# A minibinder against a bacterial nuclear transport factor 2 family protein

The target is a bacterial protein of the nuclear transport factor 2 family.

Target sequence: MAETGDLSNFRDTKAIADELGLWCRIVDTRSLERMPEVFAQDIHWDFGKGTADEGLDLVIARIRAHLVDQVLCGPTQHQLANTRIDIDGDQAESEAYFLAAHAGIGPYAGKTLLQWGNYLDSWRRTDDGWRIVKRVYRIDISDGPLEIVYGNDTGHLWQDGDNRKIDR

Starting binder sequence: MLSEKDKKKLKKLLKKIGTAEDPEEFTKLFKELLRIIKKFDDEDKEEAKEFLLKAYKKMVKEGEIEPDPGLEFNLERIADMAKKVKN

The two are predicted to dock like this:
């Protein structure tokens, strides 16, 4: 069957695209217990400037710190575009542009932080589907009050790179 | 069961949160609210959520606080937020 390899790549491409969309729904609904449906337990998440989390528990804790624990962030919407997916057997690479909108609350009510960036992801096929094993996360453009995501005092973030990476 | 003393404390704090103009004050007040709720058992955490949402909607309807969809969003999640709040 001359098209068997092409059909397998199409199915894998669709599966990876669905997982990328699921990440956006998980984070926007704060359903962080569902993170293992997209990310491997041994995920390496590179935030730039020498800052990276090793392991899914640390990744979840960082996302929670930004979107929940500082209490100034309300609804979010993460959107993906310009997605490219390259399948190589049981491994894959993908790139997606993202736009993340963060609505403020309280004193920031009516204000929005917009962040444009990209995800460069490395994937592994598992018995339960494709999982991200490495994410390179970079923010290229920010507009709006950074405090919505990063809070009023950056001391509890202790990793200076988190606050500086969105300035690039 | 939430006591009437607890309900009165939660309502008073919600009013301060809903009218805070300073982001640092808002953050401190909201985290105080979370720490109070953290001490409740799971049933009382859910009761606190329901009470706070009802109080919020009444305060908005009566003009005591301005509508704040983001605040309402977090109040809907307050029981879960309180379980995980740090010291």
């Amino acid at each position: 069957m001359a098209e068997t390899g092409d059909l397998s790549n199409f199915r894998d491409t669709k599966a990876i695209a669905d997982e990328l969309g699921l990440w956006c729904r998980i984070v926007d609904t704060r359903s962080l217990e569902r993170m293992p449906e997209v990310f491997a337990q041994d995920i390496h998440w590179d935030f730039g400037k020498g800052t990276a989390d090793e392991g899914l528990d640390l990744v979840i804790a960082r996302i929670r710190a930004h979107l929940v624990d500082q209490v100034l962030c309300g609804p979010t919407q993460h959107q993906l575009a310009n997605t490219r997916i390259d399948i190589d057997g049981d491994q894959a690479e993908s790139e997606a542009y993202f736009l993340a909108a963060h609505a403020g609350i309280g004193p920031y009510a009516g204000k929005t932080l917009l962040q444009w960036g990209n995800y460069l992801d490395s994937w592994r096929r598992t018995d339960d589907g494709w999982r991200i094993v490495k994410r390179v996360y970079r923010i290229d453009i920010s507009d709006g009050p950074l405090e919505i995501v990063y809070g009023n005092d950056t001391g509890h973030l202790w990793q200076d790179g988190d606050n500086r990476k969105i300035d690039r | 069961m939430l006591s009437e003393k607890d309900k009165k404390k939660l309502k008073k704090l919600l009013k301060k949160i809903g009218t805070a103009e300073d982001p640092e004050e808002f953050t401190k007040l909201f985290k105080e609210l979370l720490r109070i709720i953290k001490k409740f058992d799971d049933e009382d955490k859910e009761e606190a959520k329901e009470f706070l949402l009802k109080a919020y909607k009444k305060m908005v309807k009566e003009g005591e606080i301005e509508p704040d969809p983001g605040l309402e969003f977090n109040l809907e999640r307050i029981a879960d937020m309180a379980k995980k709040v740090k010291n």

All structures and effects described here come from computational predictions of the binding interface, not from measurements.

## Helix 4 and the edge of helix 2

Step 1. In the Asn74Lys/Lys84His variant, predicted recognition of the target is better. Both positions lie on binder helix 4. Asn74 hydrogen-bonds to the backbone of target Cys73, whereas the longer lysine also reaches the backbone of target Leu67, Val68 and Gln70 and rests against Val71 and Ile105. Its amino group suits a place where a target helix ends and backbone carbonyls tend to be exposed. His84 keeps the packing against target Arg64 without lysine's like charge. Either mutation could contribute, and the variant becomes the template, the design on which subsequent mutations are made.

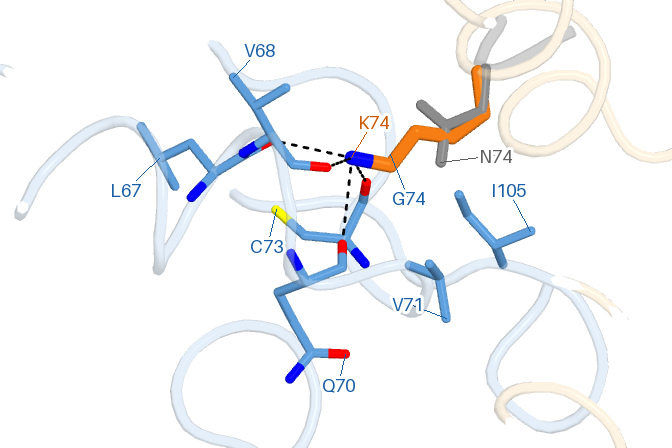
Asn74Lys beside target Leu67, Val68, Gln70 and Cys73, with the old side chain gray, the new one orange and target residues blue. Here and below, any dashes link polar atoms that lie close in one sampled model; only those that persist from model to model count as bonds in the text.

Step 2. Glu24Leu/Asp80Asn probably impairs binding. On binder helix 2, Leu24 touches target Asn152 but cannot form the glutamate's hydrogen bond. On helix 4, neutral Asn80 gives up the salt bridge to target Arg64. Either loss could explain the result, and the template stays.

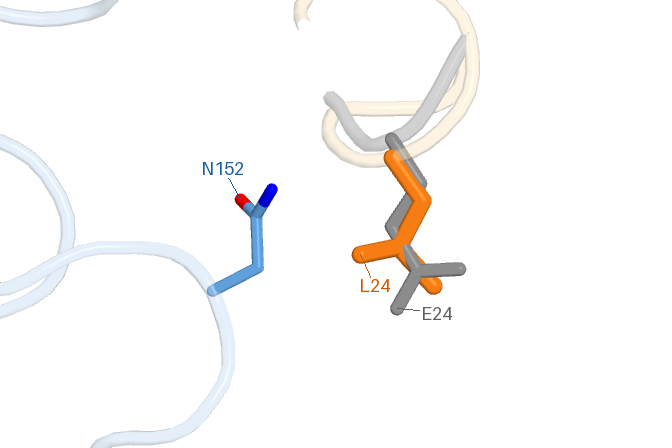
Glu24Leu next to target Asn152.

Step 3. Leu71Phe/Phe73Trp is flagged for a predicted gain in affinity. These helix 4 positions keep their partners: binder residue 71 lies against target Ile105, and residue 73 against target Arg30, Gly74 and Pro75. Larger rings plausibly cover these surfaces more fully, since flat aromatics sit well on glycine, proline and arginine. The gain comes even though binder Glu24 loses its hydrogen bond to target Asn152. Both mutations enter the template.

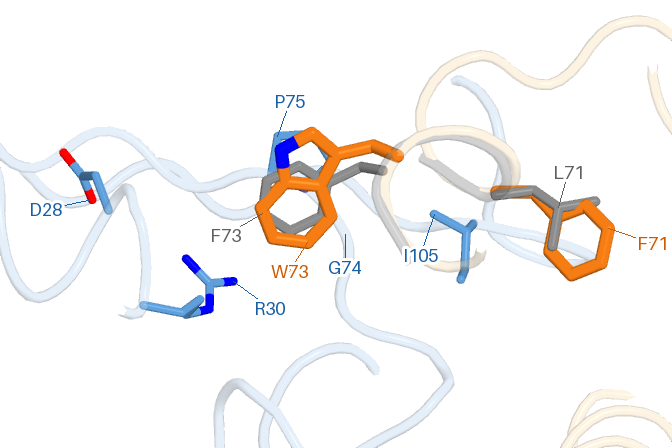
Phe73Trp and Leu71Phe with target Arg30, Gly74, Pro75 and Ile105.

## The loop before helix 4 and its neighbors

Step 4. Once Asp22Asn/Asp68Glu is introduced, the binder is predicted to be neither tighter nor weaker. Binder loop residue 22 only grazes target Pro107 in either form. In the loop before helix 4, Glu68 keeps the hydrogen bond to the backbone of target Gly106 and adds packing on Ile105 and Ala109. Meanwhile, binder Phe71 loses target Ile105 and binder Lys74 loses its bond to target Leu67, so gains and losses may cancel. The template is unchanged.

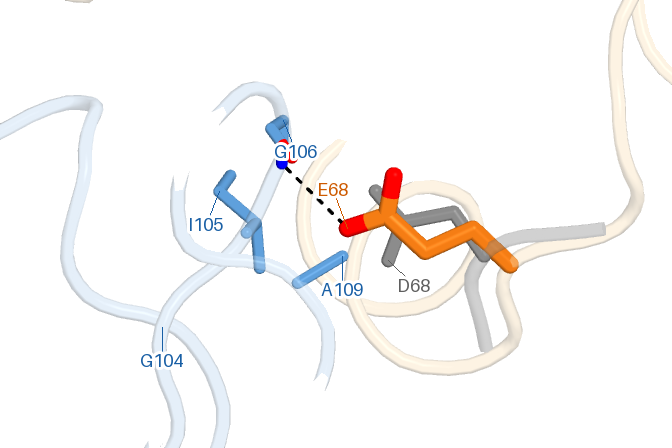
Asp68Glu near target Ile105, Gly106 and Ala109.

Step 5. In the Phe30Lys/Asp68Glu variant, predicted recognition is much poorer. Glu68 makes the same contacts as in step 4, where it is tolerated, so suspicion falls on Lys30 in helix 2. Lysine still touches target Val71, but a flexible, charged chain is probably a poor substitute for a ring against this nonpolar residue. Binder Pro23, Phe71 and Lys74 also give up contacts. The variant is dropped.

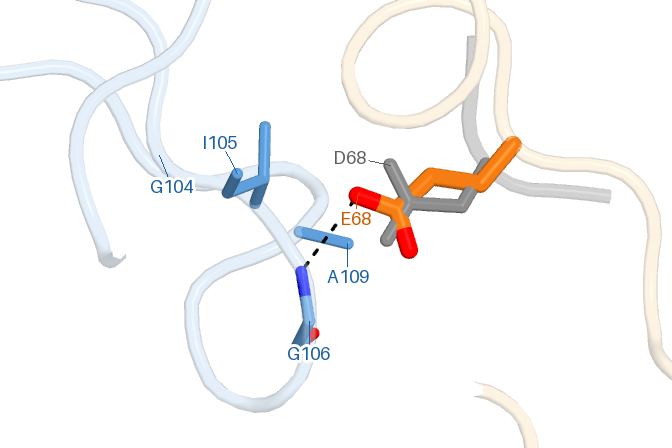
Asp68Glu alongside target Gly104, Ile105, Gly106 and Ala109.

Step 6. Phe30Val/Asp68Thr/Gly70Ile probably impairs binding severely. Val30 offers target Val71 a smaller surface, and Thr68 loses the hydrogen bond to target Gly106. At the start of helix 4, Ile70 adds packing on target Pro75 and Ile105, though it might crowd a spot where glycine allows a close approach. The three effects cannot be separated, and none of the mutations is kept.

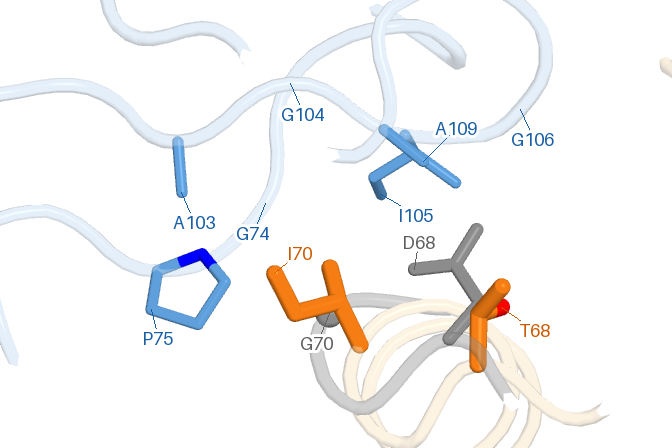
Gly70Ile and Asp68Thr near target Pro75, Ile105, Gly106 and Ala109.

## Along helix 4 and around the rim

Step 7. Phe71Arg/Asp80Leu/Met81Arg is flagged for a large predicted loss of affinity. Arg71 hardly reaches target Ile105, Leu80 cannot form the salt bridge with target Arg64, and Arg81 abandons methionine's contact with target Val68. Binder His84 also comes away from Arg64. Helix 4 now offers charges to nonpolar partners and a nonpolar group to a charged one, a likely reason for the decline. The template stands.

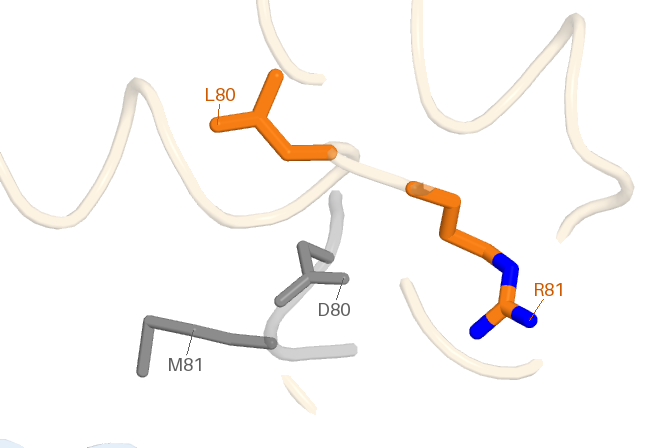
Met81Arg and Asp80Leu, with the old binder laid onto the new pose and no target residue close enough to draw.

Step 8. With Glu21Trp/Lys31Arg in place, the binder is expected to hold about as tightly as before. Loop residue 21 merely brushes target Pro107, even as a tryptophan, and residue 31 on helix 2 remains at the fringe of target Asp69. A large side chain seems to add little without a surface to rest on. Neither mutation is adopted.

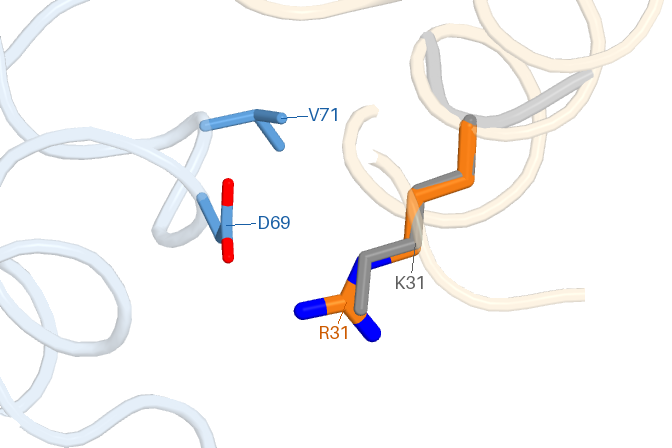
Lys31Arg near target Asp69 and Val71.

Step 9. In the Ala20Glu/Asp22Ser variant, predicted recognition is intact. Both binder loop positions make only glancing contact with target Pro107, before and after. Together with steps 4 and 8, this suggests that the loop before helix 2 tolerates changes in size and charge. The template is retained.

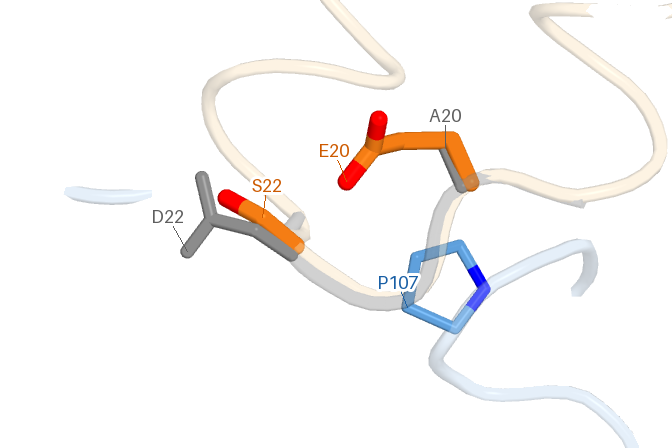
Ala20Glu and Asp22Ser beside target Pro107.

## Helix 2 and the target loops

Step 10. Phe26Gln/Thr27Asp probably impairs binding greatly. In the template, Phe26 on helix 2 bridges two target loops, touching Val71 and Leu72 in one and Ile105, Gly106 and Pro107 in the other, while Thr27 also rests on Val71. The variant yields no reliable bound arrangement, so its contacts cannot be read. An amide and an acid are presumably ill suited to this nonpolar patch, and both are discarded.

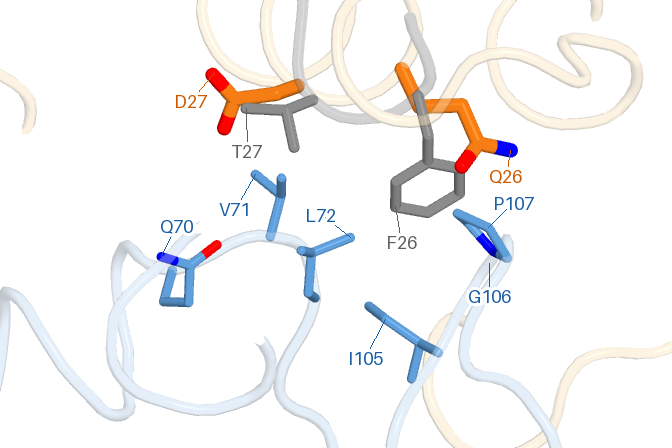
Phe26Gln and Thr27Asp with target Val71, Leu72, Ile105, Gly106 and Pro107.

Step 11. Phe26Leu/Leu34Met/Gly70Phe is flagged for a predicted loss of affinity. Leu26 keeps target Val71 and Pro107 but lets go of Leu72, Ile105 and Gly106, so nonpolar character alone may not be enough. Met34, farther along helix 2, stays peripheral, while Phe70 gains packing on target Pro75, Ala103 and Ile105. Binder Thr27 trades its packing on target Val71 for a hydrogen bond to Gln70, and binder His84 leaves target Arg64. The new contacts evidently do not compensate, and the template stays.

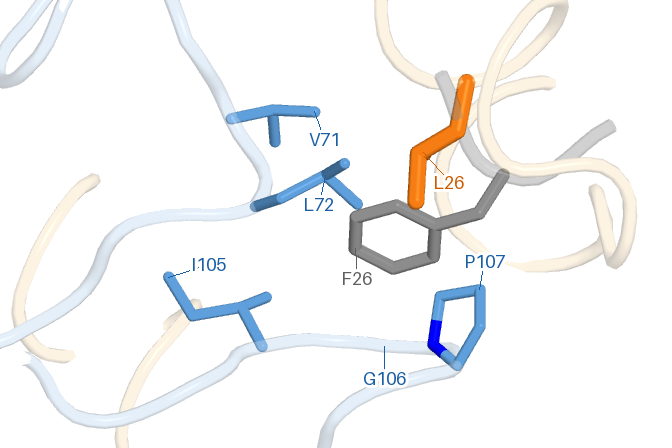
Phe26Leu among target Val71, Leu72, Ile105, Gly106 and Pro107.

Step 12. Once Phe26Leu/Phe71Val/Lys74Arg is introduced, the binder is predicted to be far weaker. No trustworthy placement on the target emerges, so any explanation is tentative. Two rings that flank target Ile105 become smaller side chains, and arginine's broad tip may not fit the backbone site that holds the lysine. The variant is set aside.

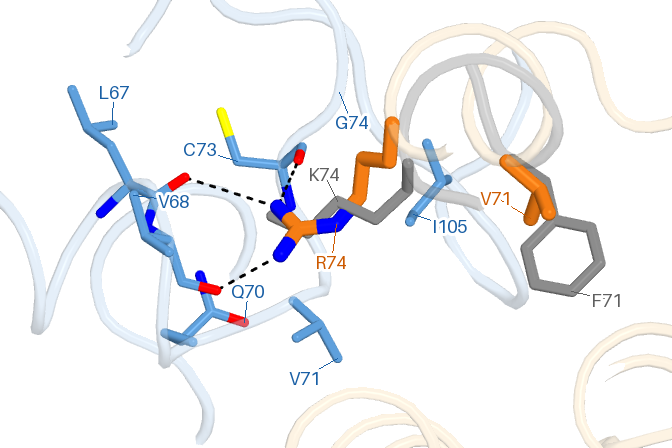
Lys74Arg and Phe71Val near target Leu67, Val68, Gln70, Cys73 and Ile105.

Step 13. In the Glu21Lys/Asp22Glu/Phe26Trp variant, predicted recognition is poorer. The two loop positions remain marginal, and Trp26 touches the same target residues as phenylalanine. Only the contact of binder Pro23 with target Leu72 disappears, so the contacts explain little. Given the loop's earlier tolerance, the larger ring may be an awkward fit. The template keeps Phe26.

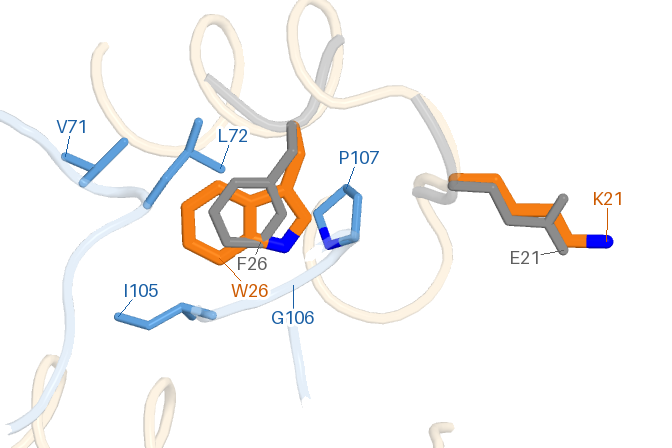
Phe26Trp and Glu21Lys with target Val71, Leu72, Ile105 and Pro107.

Step 14. Phe26Val/Phe30Ile/His84Tyr probably causes a large drop in binding. Val26 reaches only target Pro107 and no longer bridges the loops. Ile30 still touches target Val71, and Tyr84 still lies against target Arg64. The lost rings on helix 2 are the likelier cause, especially as beta-branched replacements also tend to suit helices poorly. Nothing is carried forward.

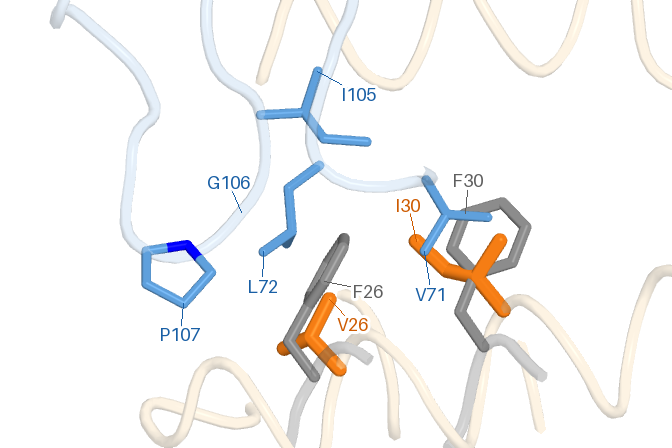
Phe26Val and Phe30Ile facing target Val71, Leu72, Ile105 and Pro107.

## The face toward target Val68 and outlying positions

Step 15. Glu24Leu/Met81Trp is flagged for a predicted fall in affinity. In this template, residue 24 only skims target Asn152, with either side chain. Trp81 keeps target Val68 and adds target Arg30, but binder Lys74 loses its hydrogen bonds to target Leu67 and Gln70. The bulky ring may push helix 4 out of position, although Glu24Leu also appears in step 2 and cannot be cleared. The template is unchanged.

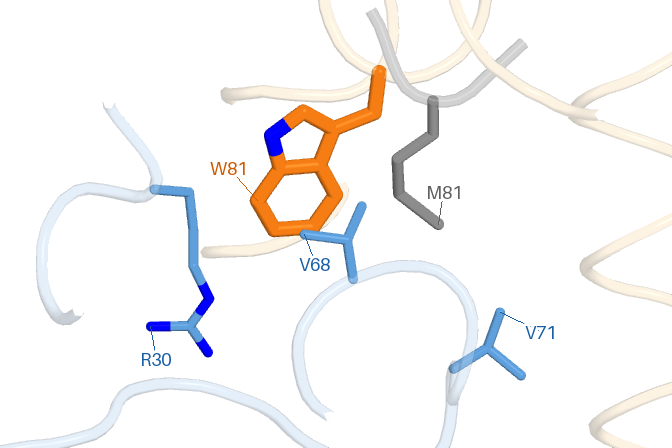
Met81Trp beside target Arg30, Val68 and Val71.

Step 16. Once Leu10Met/Ala20Ser/Arg77Gln is introduced, the binder is predicted to be tighter. Residue 10 on helix 1 has no lasting target contact, and residue 20 still just grazes target Pro107. On helix 4, Gln77 comes into faint contact with target Arg30 and Val68. Removing a positive charge near that arginine may help, but the contacts do not really account for the gain. All three mutations enter the template.

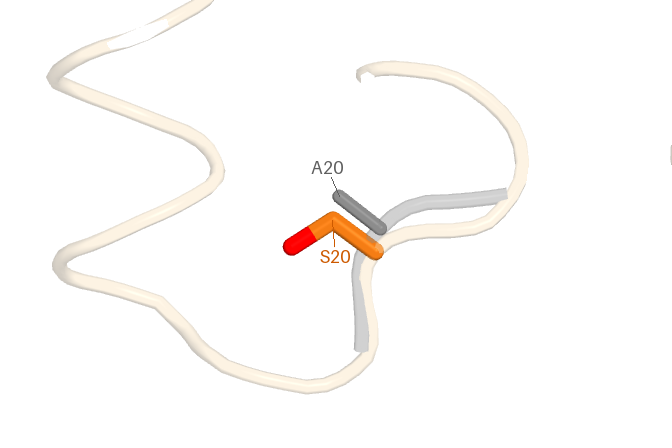
Ala20Ser, with no target residue close enough to draw.

Step 17. In the Lys45Arg/Ile78Val variant, predicted recognition is essentially unchanged. These conservative swaps, on binder helices 3 and 4, make no persistent contact with the target before or after. The template stays.

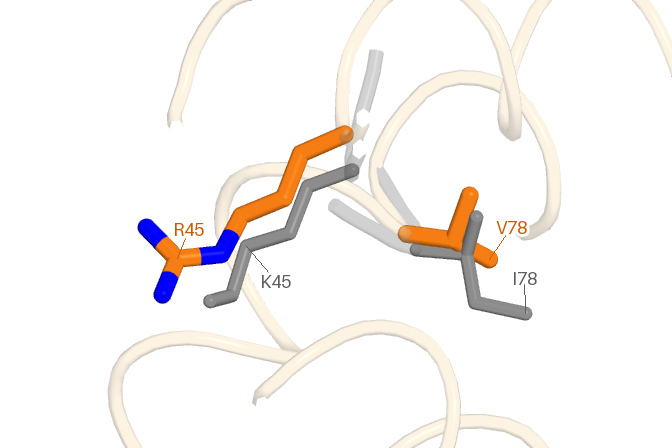
Lys45Arg and Ile78Val, with no target residue close enough to draw.

## The resulting design and the target's preferences

The best design is the template from step 16, carrying Leu10Met/Ala20Ser/Leu71Phe/Phe73Trp/Asn74Lys/Arg77Gln/Lys84His. It is predicted to bind far better than the starting binder, and its interface is modelled with confidence.

Final binder sequence: MLSEKDKKKMKKLLKKIGTSEDPEEFTKLFKELLRIIKKFDDEDKEEAKEFLLKAYKKMVKEGEIEPDPGFEWKLEQIADMAKHVKN

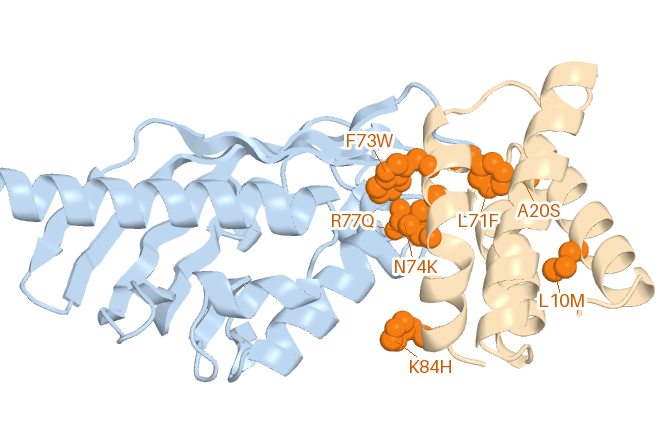
The final complex, with the target pale blue, the binder pale orange and the side chains that differ from the start as orange spheres.

The predictions favor a nonpolar face on binder helix 2, with Phe26 bridging the target's Val71 and Ile105 loops and Phe30 resting on target Val71, supported by Pro23 and Thr27. Every variant that replaces either phenylalanine fares worse, although each also carries other mutations.

On helix 4, they favor aromatics at binder positions 71 and 73, against target Ile105 and the Arg30, Gly74 and Pro75 surface respectively. Binder Lys74 supplies hydrogen bonds to the backbone at the end of the target helix, and binder Met81 covers target Val68. Target Arg64 appears best met by an acid at binder position 80 and a residue without a full positive charge at 84. At binder position 68, aspartate or glutamate preserves the hydrogen bond to target Gly106.

The predictions disfavor charged or smaller side chains in place of the interface rings, loss of the acid at 80, and, less certainly, extra bulk at binder positions 26, 70 and 81. The binder's loop positions 20 to 22 appear permissive.